Researcher: The target is a bacterial type II secretion system protein E domain-containing protein, with the sequence MYRFAGLYSAYCSRIGEIRDLESAEIAVRAALTGHLVLSTLHTNDAPSAVTRLIDMGVEPFLVASSVQSVLAQRLVRTICNKCKQPYQLSPEMLEQLNISESFKSHTFYRGAGCRKCHYTGYKGRTAIHELLVIDDEIRRLIVQRASEDAIRDVGAKNGMVSLRQDGLLKAMKGVLSVEEVLRVT

The starting binder is MSILDRLIERLNEQIRKETEDDPPGASYYKSVALVIINPDGEITEEDKEEIYDFIMSEFREQKAKQ

The predicted pose of the binder on its target:
Amino acid sequence: MYRFAGLYSAYCSRIGEIRDLESAEIAVRAALTGHLVLSTLHTNDAPSAVTRLIDMGVEPFLVASSVQSVLAQRLVRTICNKCKQPYQLSPEMLEQLNISESFKSHTFYRGAGCRKCHYTGYKGRTAIHELLVIDDEIRRLIVQRASEDAIRDVGAKNGMVSLRQDGLLKAMKGVLSVEEVLRVT
Amino acid sequence: MSILDRLIERLNEQIRKETEDDPPGASYYKSVALVIINPDGEITEEDKEEIYDFIMSEFREQKAKQ
Repeated sequence: MYRFAGLYSAYCSRIGEIRDLESAEIAVRAALTGHLVLSTLHTNDAPSAVTRLIDMGVEPFLVASSVQSVLAQRLVRTICNKCKQPYQLSPEMLEQLNISESFKSHTFYRGAGCRKCHYTGYKGRTAIHELLVIDDEIRRLIVQRASEDAIRDVGAKNGMVSLRQDGLLKAMKGVLSVEEVLRVT
Repeated sequence: MSILDRLIERLNEQIRKETEDDPPGASYYKSVALVIINPDGEITEEDKEEIYDFIMSEFREQKAKQ
């Protein structure tokens, strides 16, 4: 469930997966000792981690005063460099992704499939991330028990890149296929 | 570029290296939300190393279970 750092990590407490109020309160209380606390939640994105803690029964003031940030991570398959080929997104896909028409001519990539990738078009993995930093405005939203959407809107205004946006940025660089980004987001 | 942005770049690179030879059907758990709790609000370079080690430890544990 959770673990405490030994002598080697004396300034950092590592709590295992938070699954209930007891483990959530242990993590928050450990932070009150002035240590960095690292823990995980099974959530779909960064804003929902905040509401998950509140739903477990953690006092909103306590969440707002202790959580510094949430980093959501998803693993994604990378394009095989041996069979990487350019392609253009269809107009329908551009519309579905809310991609500006100015990217209509942007070259995206996919793997055609070759012996090196066992004909999947993918070789290896990387991650996409969504980093939510809890600032004063988000703290107020938390105390008010605001929705995930309200928290997401403020995060986005403050520069948070969503998992899908991070994935699309990597797709524009030829690291990921658009299909893989859509599969996990 | 923030301390956490540089951490994220490092994570992306290392995960790519450690999965380069994975079989095509390898599956990992989809999402992990790392909750970073620090009442003082500042993430230091030392904190960055602890966060990196924590995330990579979780990733390697999940990879070993498949």

Modeller: All structures and binding effects here come from computation, not measurement.

Researcher: The binder's loop residue P23 only grazes the target's R125. What does P23E do to predicted affinity?

Modeller: Nothing meaningful, so the starting design remains the incumbent. Glutamate also just brushes R125, although the binder's D22 gains a salt bridge to that arginine and its K30 meets the target's H42.

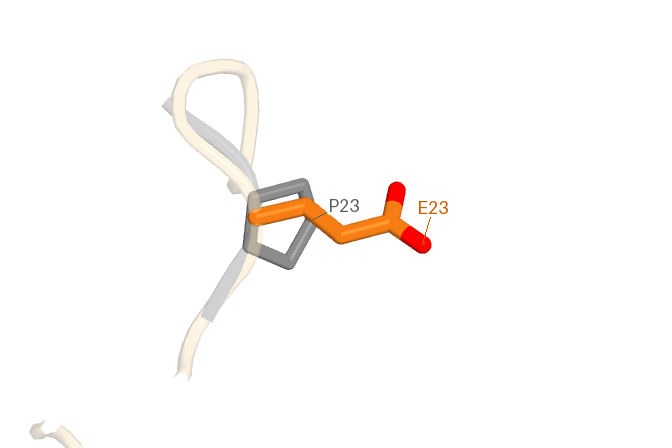
P23E, with no target residue close enough to draw; close-ups show old side chains in gray, new ones in orange and target residues in blue. The close-ups each come from a single predicted structure, whose polar contacts are dashed; the text goes by what most predictions agree on, which may be fewer bonds.

Researcher: In the binder's first helix, I15 rests on the target's L75 and T126, while E46 in the second has no steady contact. How does I15V/E46D look?

Modeller: Poor; predicted binding deteriorates, and the pair is dropped. V15 keeps T126 but loses L75, D46 stays unengaged, and the binder's S31 leaves the target's R74. Lost hydrophobic packing at 15 is a plausible cause, though neither mutation is isolated.

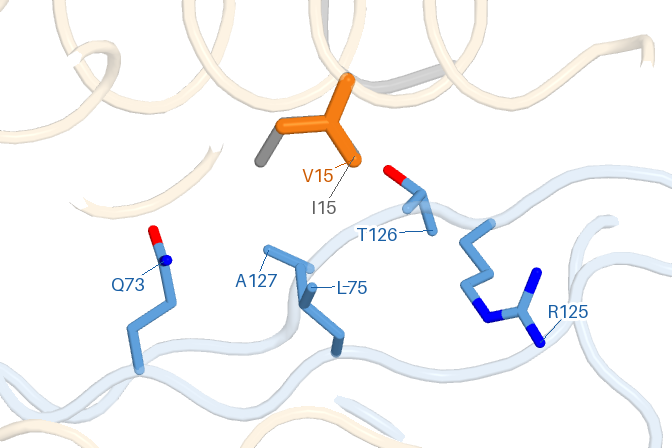
I15V near the target's L75, T126 and A127.

Researcher: I55, in the binder's second helix, lightly touches the target's L71 and Q73. With I55T, is binding tighter, looser or the same?

Modeller: The same, as modelled, so isoleucine stays. Threonine brushes only Q73, and the binder's L34 now packs against L71. Position 55 seems peripheral enough to accept some polarity.

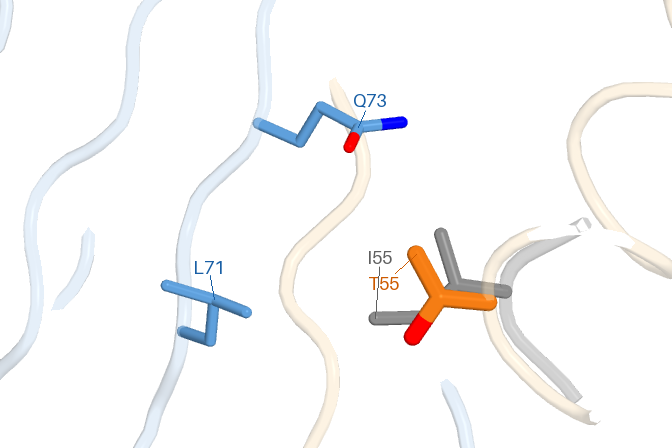
I55T near the target's L71 and Q73.

Researcher: On the binder's strand, L34 and I36 both pack against the target's L38. Their backbones hydrogen-bond to the target too, L34 with L71 and I36 with Q68 and S69. What's the verdict on L34M/I36V?

Modeller: Indifferent: no real predicted change, and the incumbent stands. M34 leans on the target's T40, V36 makes only glancing contacts, and those backbone bonds fade. The binder's D22 bridges to the target's R125, but the contacts don't readily explain why the losses cost so little.

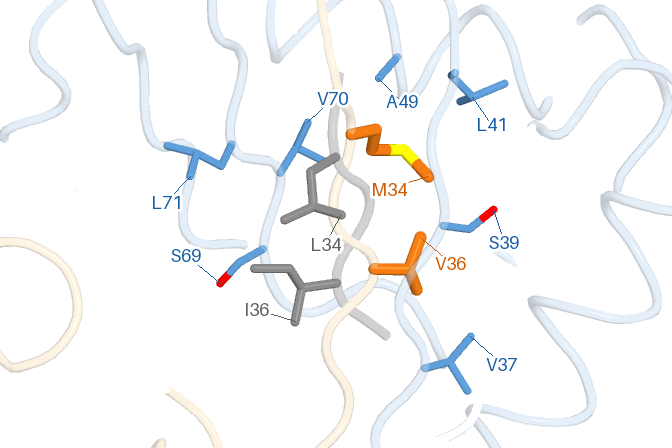
L34M/I36V among the target's V37, S39, L41, S69 and L71.

Researcher: Between them, the binder's V35 packs against the target's L41 and V67 and pairs backbones with S39. Does V35A enhance binding?

Modeller: No, it sharply reduces predicted binding and is discarded. Alanine keeps the backbone bond but loses the packing. The binder's L34 gains contact with the target's S39, while its I37 loses A27. A methyl group probably leaves this hydrophobic space underfilled, and alanine also favors strands less than valine does.

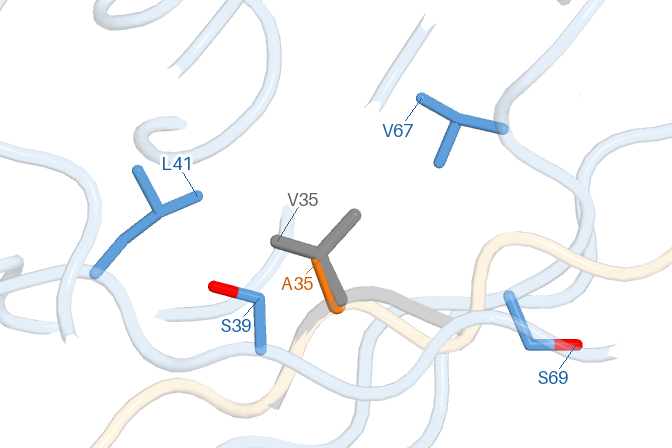
V35A near the target's S39, L41 and V67.

Researcher: The binder's E20, in the first helix, has a backbone hydrogen bond to the target's K123, and I36 again has L38, Q68 and S69. Predict the effect of E20Q/I36L on complex formation.

Modeller: It is predicted to be unaffected, so neither is kept. Both positions retain their backbone bonds, L36 shifts its packing from the target's L38 to S69, and the binder's D22 bridges to R125. Bonds made through the backbone can often survive similar side chains.

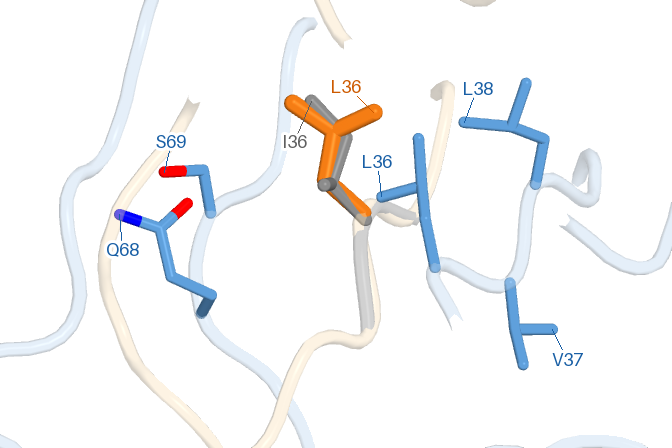
I36L near the target's L38, Q68 and S69.

Researcher: The binder's strand residue I37 nestles against the target's A27, A31, V37, S66 and V67, and pairs backbones with V37. What does I37T do to affinity?

Modeller: Predicted affinity holds steady, and the incumbent is unchanged. Threonine retains only A31 and S66, losing the backbone bond too. Such tolerance in a largely hydrophobic pocket is not explained by the contacts.

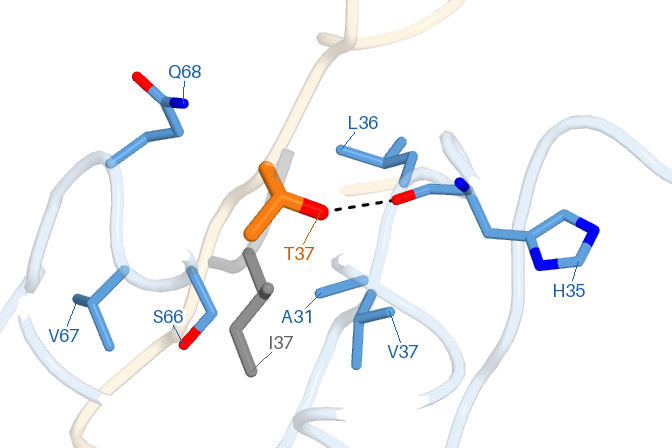
I37T near the target's A31, V37, S66 and V67.

Researcher: Back in the binder's second helix, E46 has no lasting partner. How does E46M look?

Modeller: Unremarkable, with computed binding unchanged, so it is not adopted. Methionine reaches the target's Y11, but this contact at the rim apparently adds little.

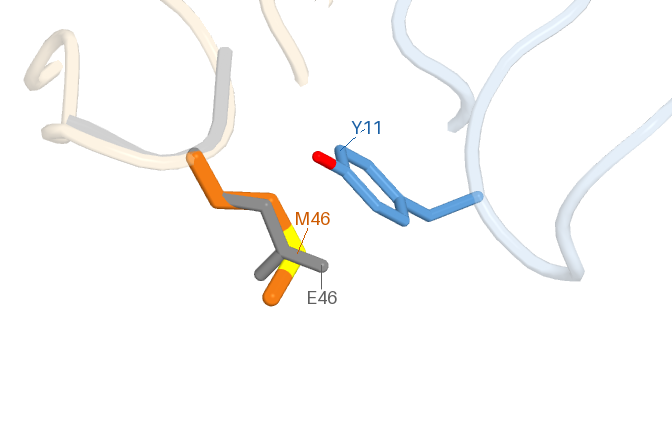
E46M beside the target's Y11.

Researcher: The binder's loop residue K30 skims the target's Q73, and F54 in the second helix lies across R14, L38, S39 and T40. Is K30W/F54N tighter, looser or the same?

Modeller: Far looser in the prediction, and rejected. The variant has no reliable bound arrangement, so its contacts can't be described. Replacing a broad aromatic face with a small polar amide could be costly, but the bulky tryptophan may also contribute.

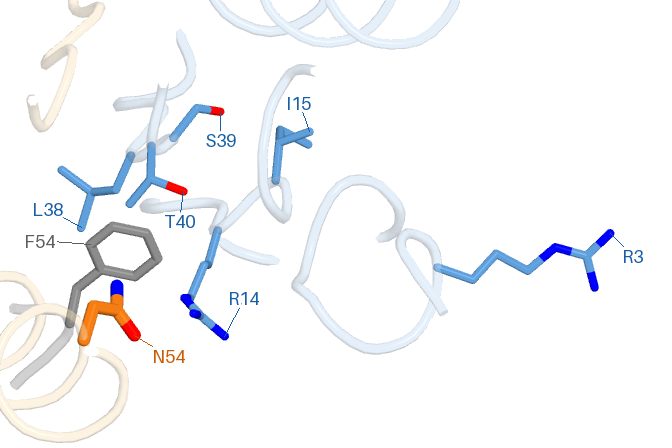
F54N with the target's R14, L38, S39 and T40.

Researcher: The binder's loop residue G25 is just within reach of the target's R125, and V35 has its contacts with L41, V67 and S39. What's the verdict on G25E/V35Y?

Modeller: No real change is predicted, and the incumbent holds. E25 stays marginal. Y35 keeps S39 and L41, swaps V67 for L53, and hydrogen-bonds to the target's A49 backbone. The binder's P23 and P24 gain backbone bonds to R125, while its I36, I37 and I43 lose some packing. Considering V35A too, position 35 seems to tolerate extra bulk better than shrinkage.

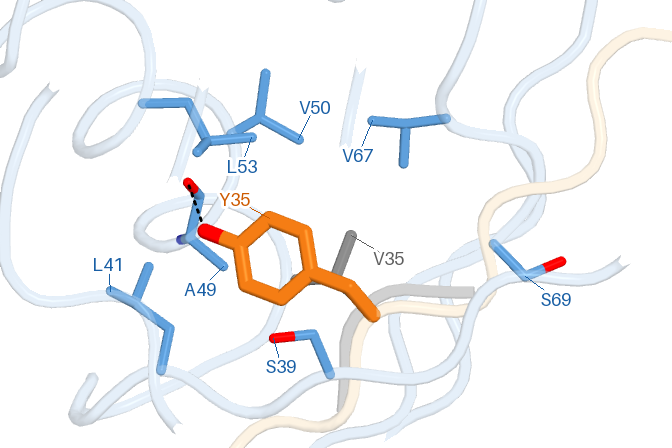
V35Y among the target's L41, A49, L53 and V67.

Researcher: E58, in the binder's second helix, rests against the target's T40. Does E58D enhance binding?

Modeller: No, predicted binding is unaltered, and glutamate stays. The shorter aspartate loses that contact, which suggests it was worth little.

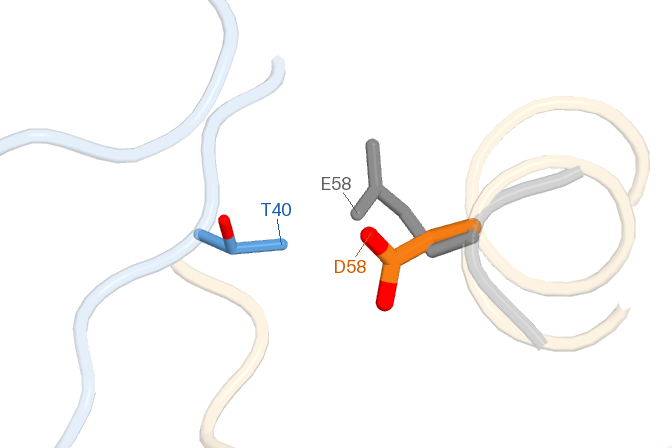
E58D near the target's T40.

Researcher: Return to the binder's I37, in the pocket lined by the target's A27, A31, V37, S66 and V67. What is the prediction for I37F?

Modeller: Complex formation is predicted to be favored, and this variant becomes the incumbent. Phenylalanine keeps those contacts and the backbone bond, and also reaches the target's I18 and V28. Elsewhere, the binder's D22, K30 and N38 engage the target's R125, H42 and Q68, respectively. The ring probably fills hydrophobic space that both isoleucine and threonine leave empty.

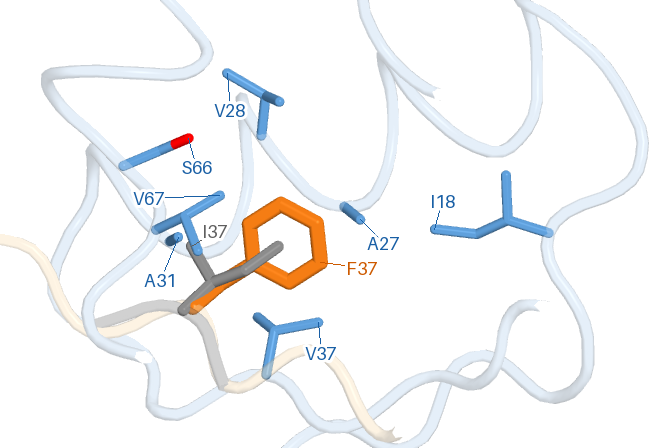
I37F among the target's I18, A27, V28, A31 and V67.

Researcher: The binder's F37 now occupies that pocket, and F59 in its second helix packs against the target's L75. What does F37W/F59A do to affinity?

Modeller: It lowers predicted affinity, so both phenylalanines stay. Tryptophan trades the target's A31 for L53 and hydrogen-bonds to S39, while A59 only brushes Q73 and L75. Despite some new packing elsewhere, the binder's L11 loses the target's H129, and its D22 and A26 let go of R125. Either an oversized ring or the exposure of L75 could be responsible.

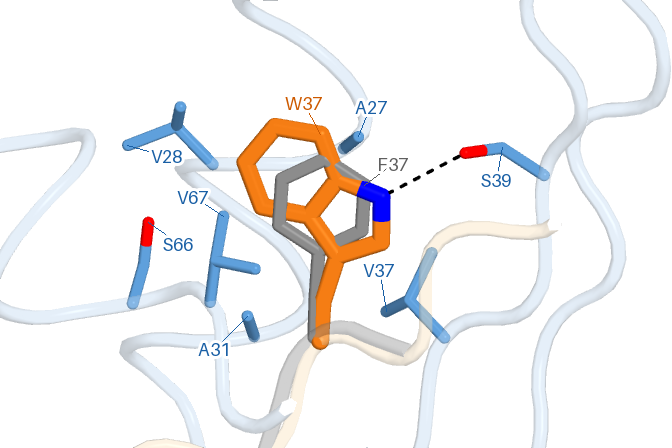
F37W near the target's A27, V28, A31 and S39.

Researcher: In the binder's loop before the strand, D21 grazes the target's K123, and Y29 packs against L75 and R125. How does D21I/Y29W look?

Modeller: Very poor; modelled binding deteriorates greatly, and the pair is dropped. I21 has no steady contact, and W29 keeps L75 but loses R125. Tyrosine may fit the arginine better, or losing aspartate may unsettle the loop; this variant can't distinguish them.

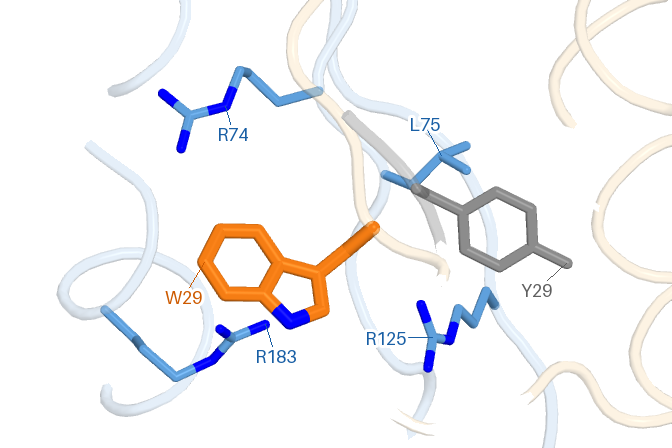
Y29W near the target's R74, L75 and R125.

Researcher: In the same binder loop, S27 makes slight contact with the target's R125. Is S27T tighter, looser or the same?

Modeller: The same by prediction, so serine remains. Threonine loses a contact that was probably too faint to matter.

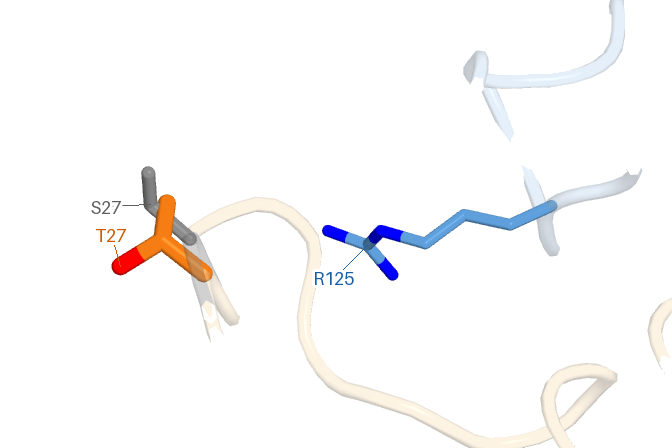
S27T near the target's R125.

Researcher: On the binder's strand, V32 packs against the target's T40 and pairs backbones with Q73, while L34 does likewise with L38 and L71. What's the verdict on V32I/L34V?

Modeller: Favorable: stronger predicted binding, and a new incumbent that also carries F37. Both backbone pairings persist, though the packing on T40 and L38 goes. The binder's P24 gains the target's T120, and its A26 loses a bond to R125. The contacts don't explain the gain. Beta-branched residues favor strands, so V34 might steady this one, but neither mutation can be credited alone.

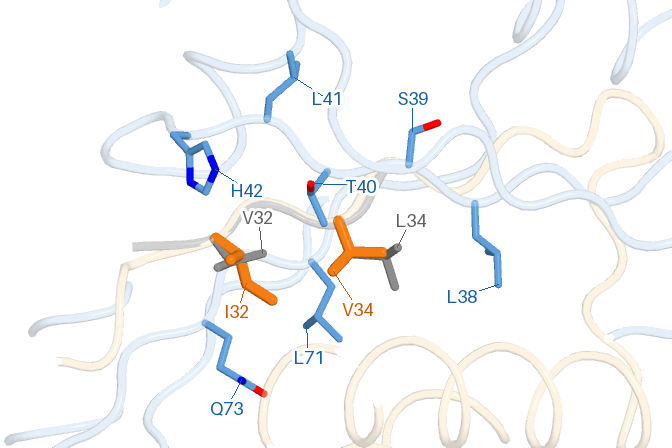
V32I/L34V near the target's L38, T40, L71 and Q73.

Researcher: T19, in the binder's first helix, packs against the target's R125 and hydrogen-bonds to its backbone. Does T19S enhance binding?

Modeller: No, computed binding is unaltered, and threonine stays. Serine preserves both interactions, suggesting the methyl group is dispensable. The binder's N12 gains a hydrogen bond to the target's H129, while its P24 loses T120.

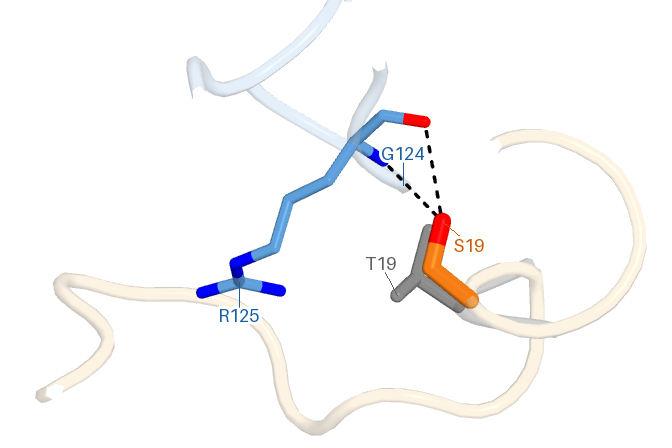
T19S beside the target's G124 and R125.

Researcher: Which design is best overall?

Modeller: The one carrying V32I/L34V/I37F, predicted to bind far better than the start, with a confidently modelled interface: MSILDRLIERLNEQIRKETEDDPPGASYYKSIAVVIFNPDGEITEEDKEEIYDFIMSEFREQKAKQ

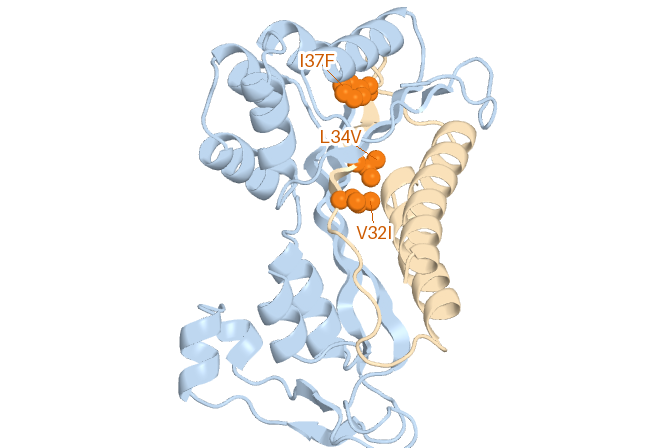
The final complex, with the target pale blue, the binder pale orange and side chains changed from the start as orange spheres.

Researcher: What does this target want from a binder?

Modeller: The predictions favor a binder strand, residues 32 to 37, hydrogen-bonded to the target's V37 to L41 on one side and Q68 to Q73 on the other. They favor isoleucine at binder position 32 together with valine at 34, a hydrophobic side chain larger than alanine at 35, and phenylalanine at 37.

Around the strand, they support keeping the binder's F54 over the target's L38 and T40, and its I15, Y29 and F59 against L75, although that evidence comes from paired mutations. Binder positions 23, 27, 46, 55 and 58 appear forgiving. The predictions argue against V35A and the pairs that thin this packing: I15V/E46D, K30W/F54N, F37W/F59A and D21I/Y29W.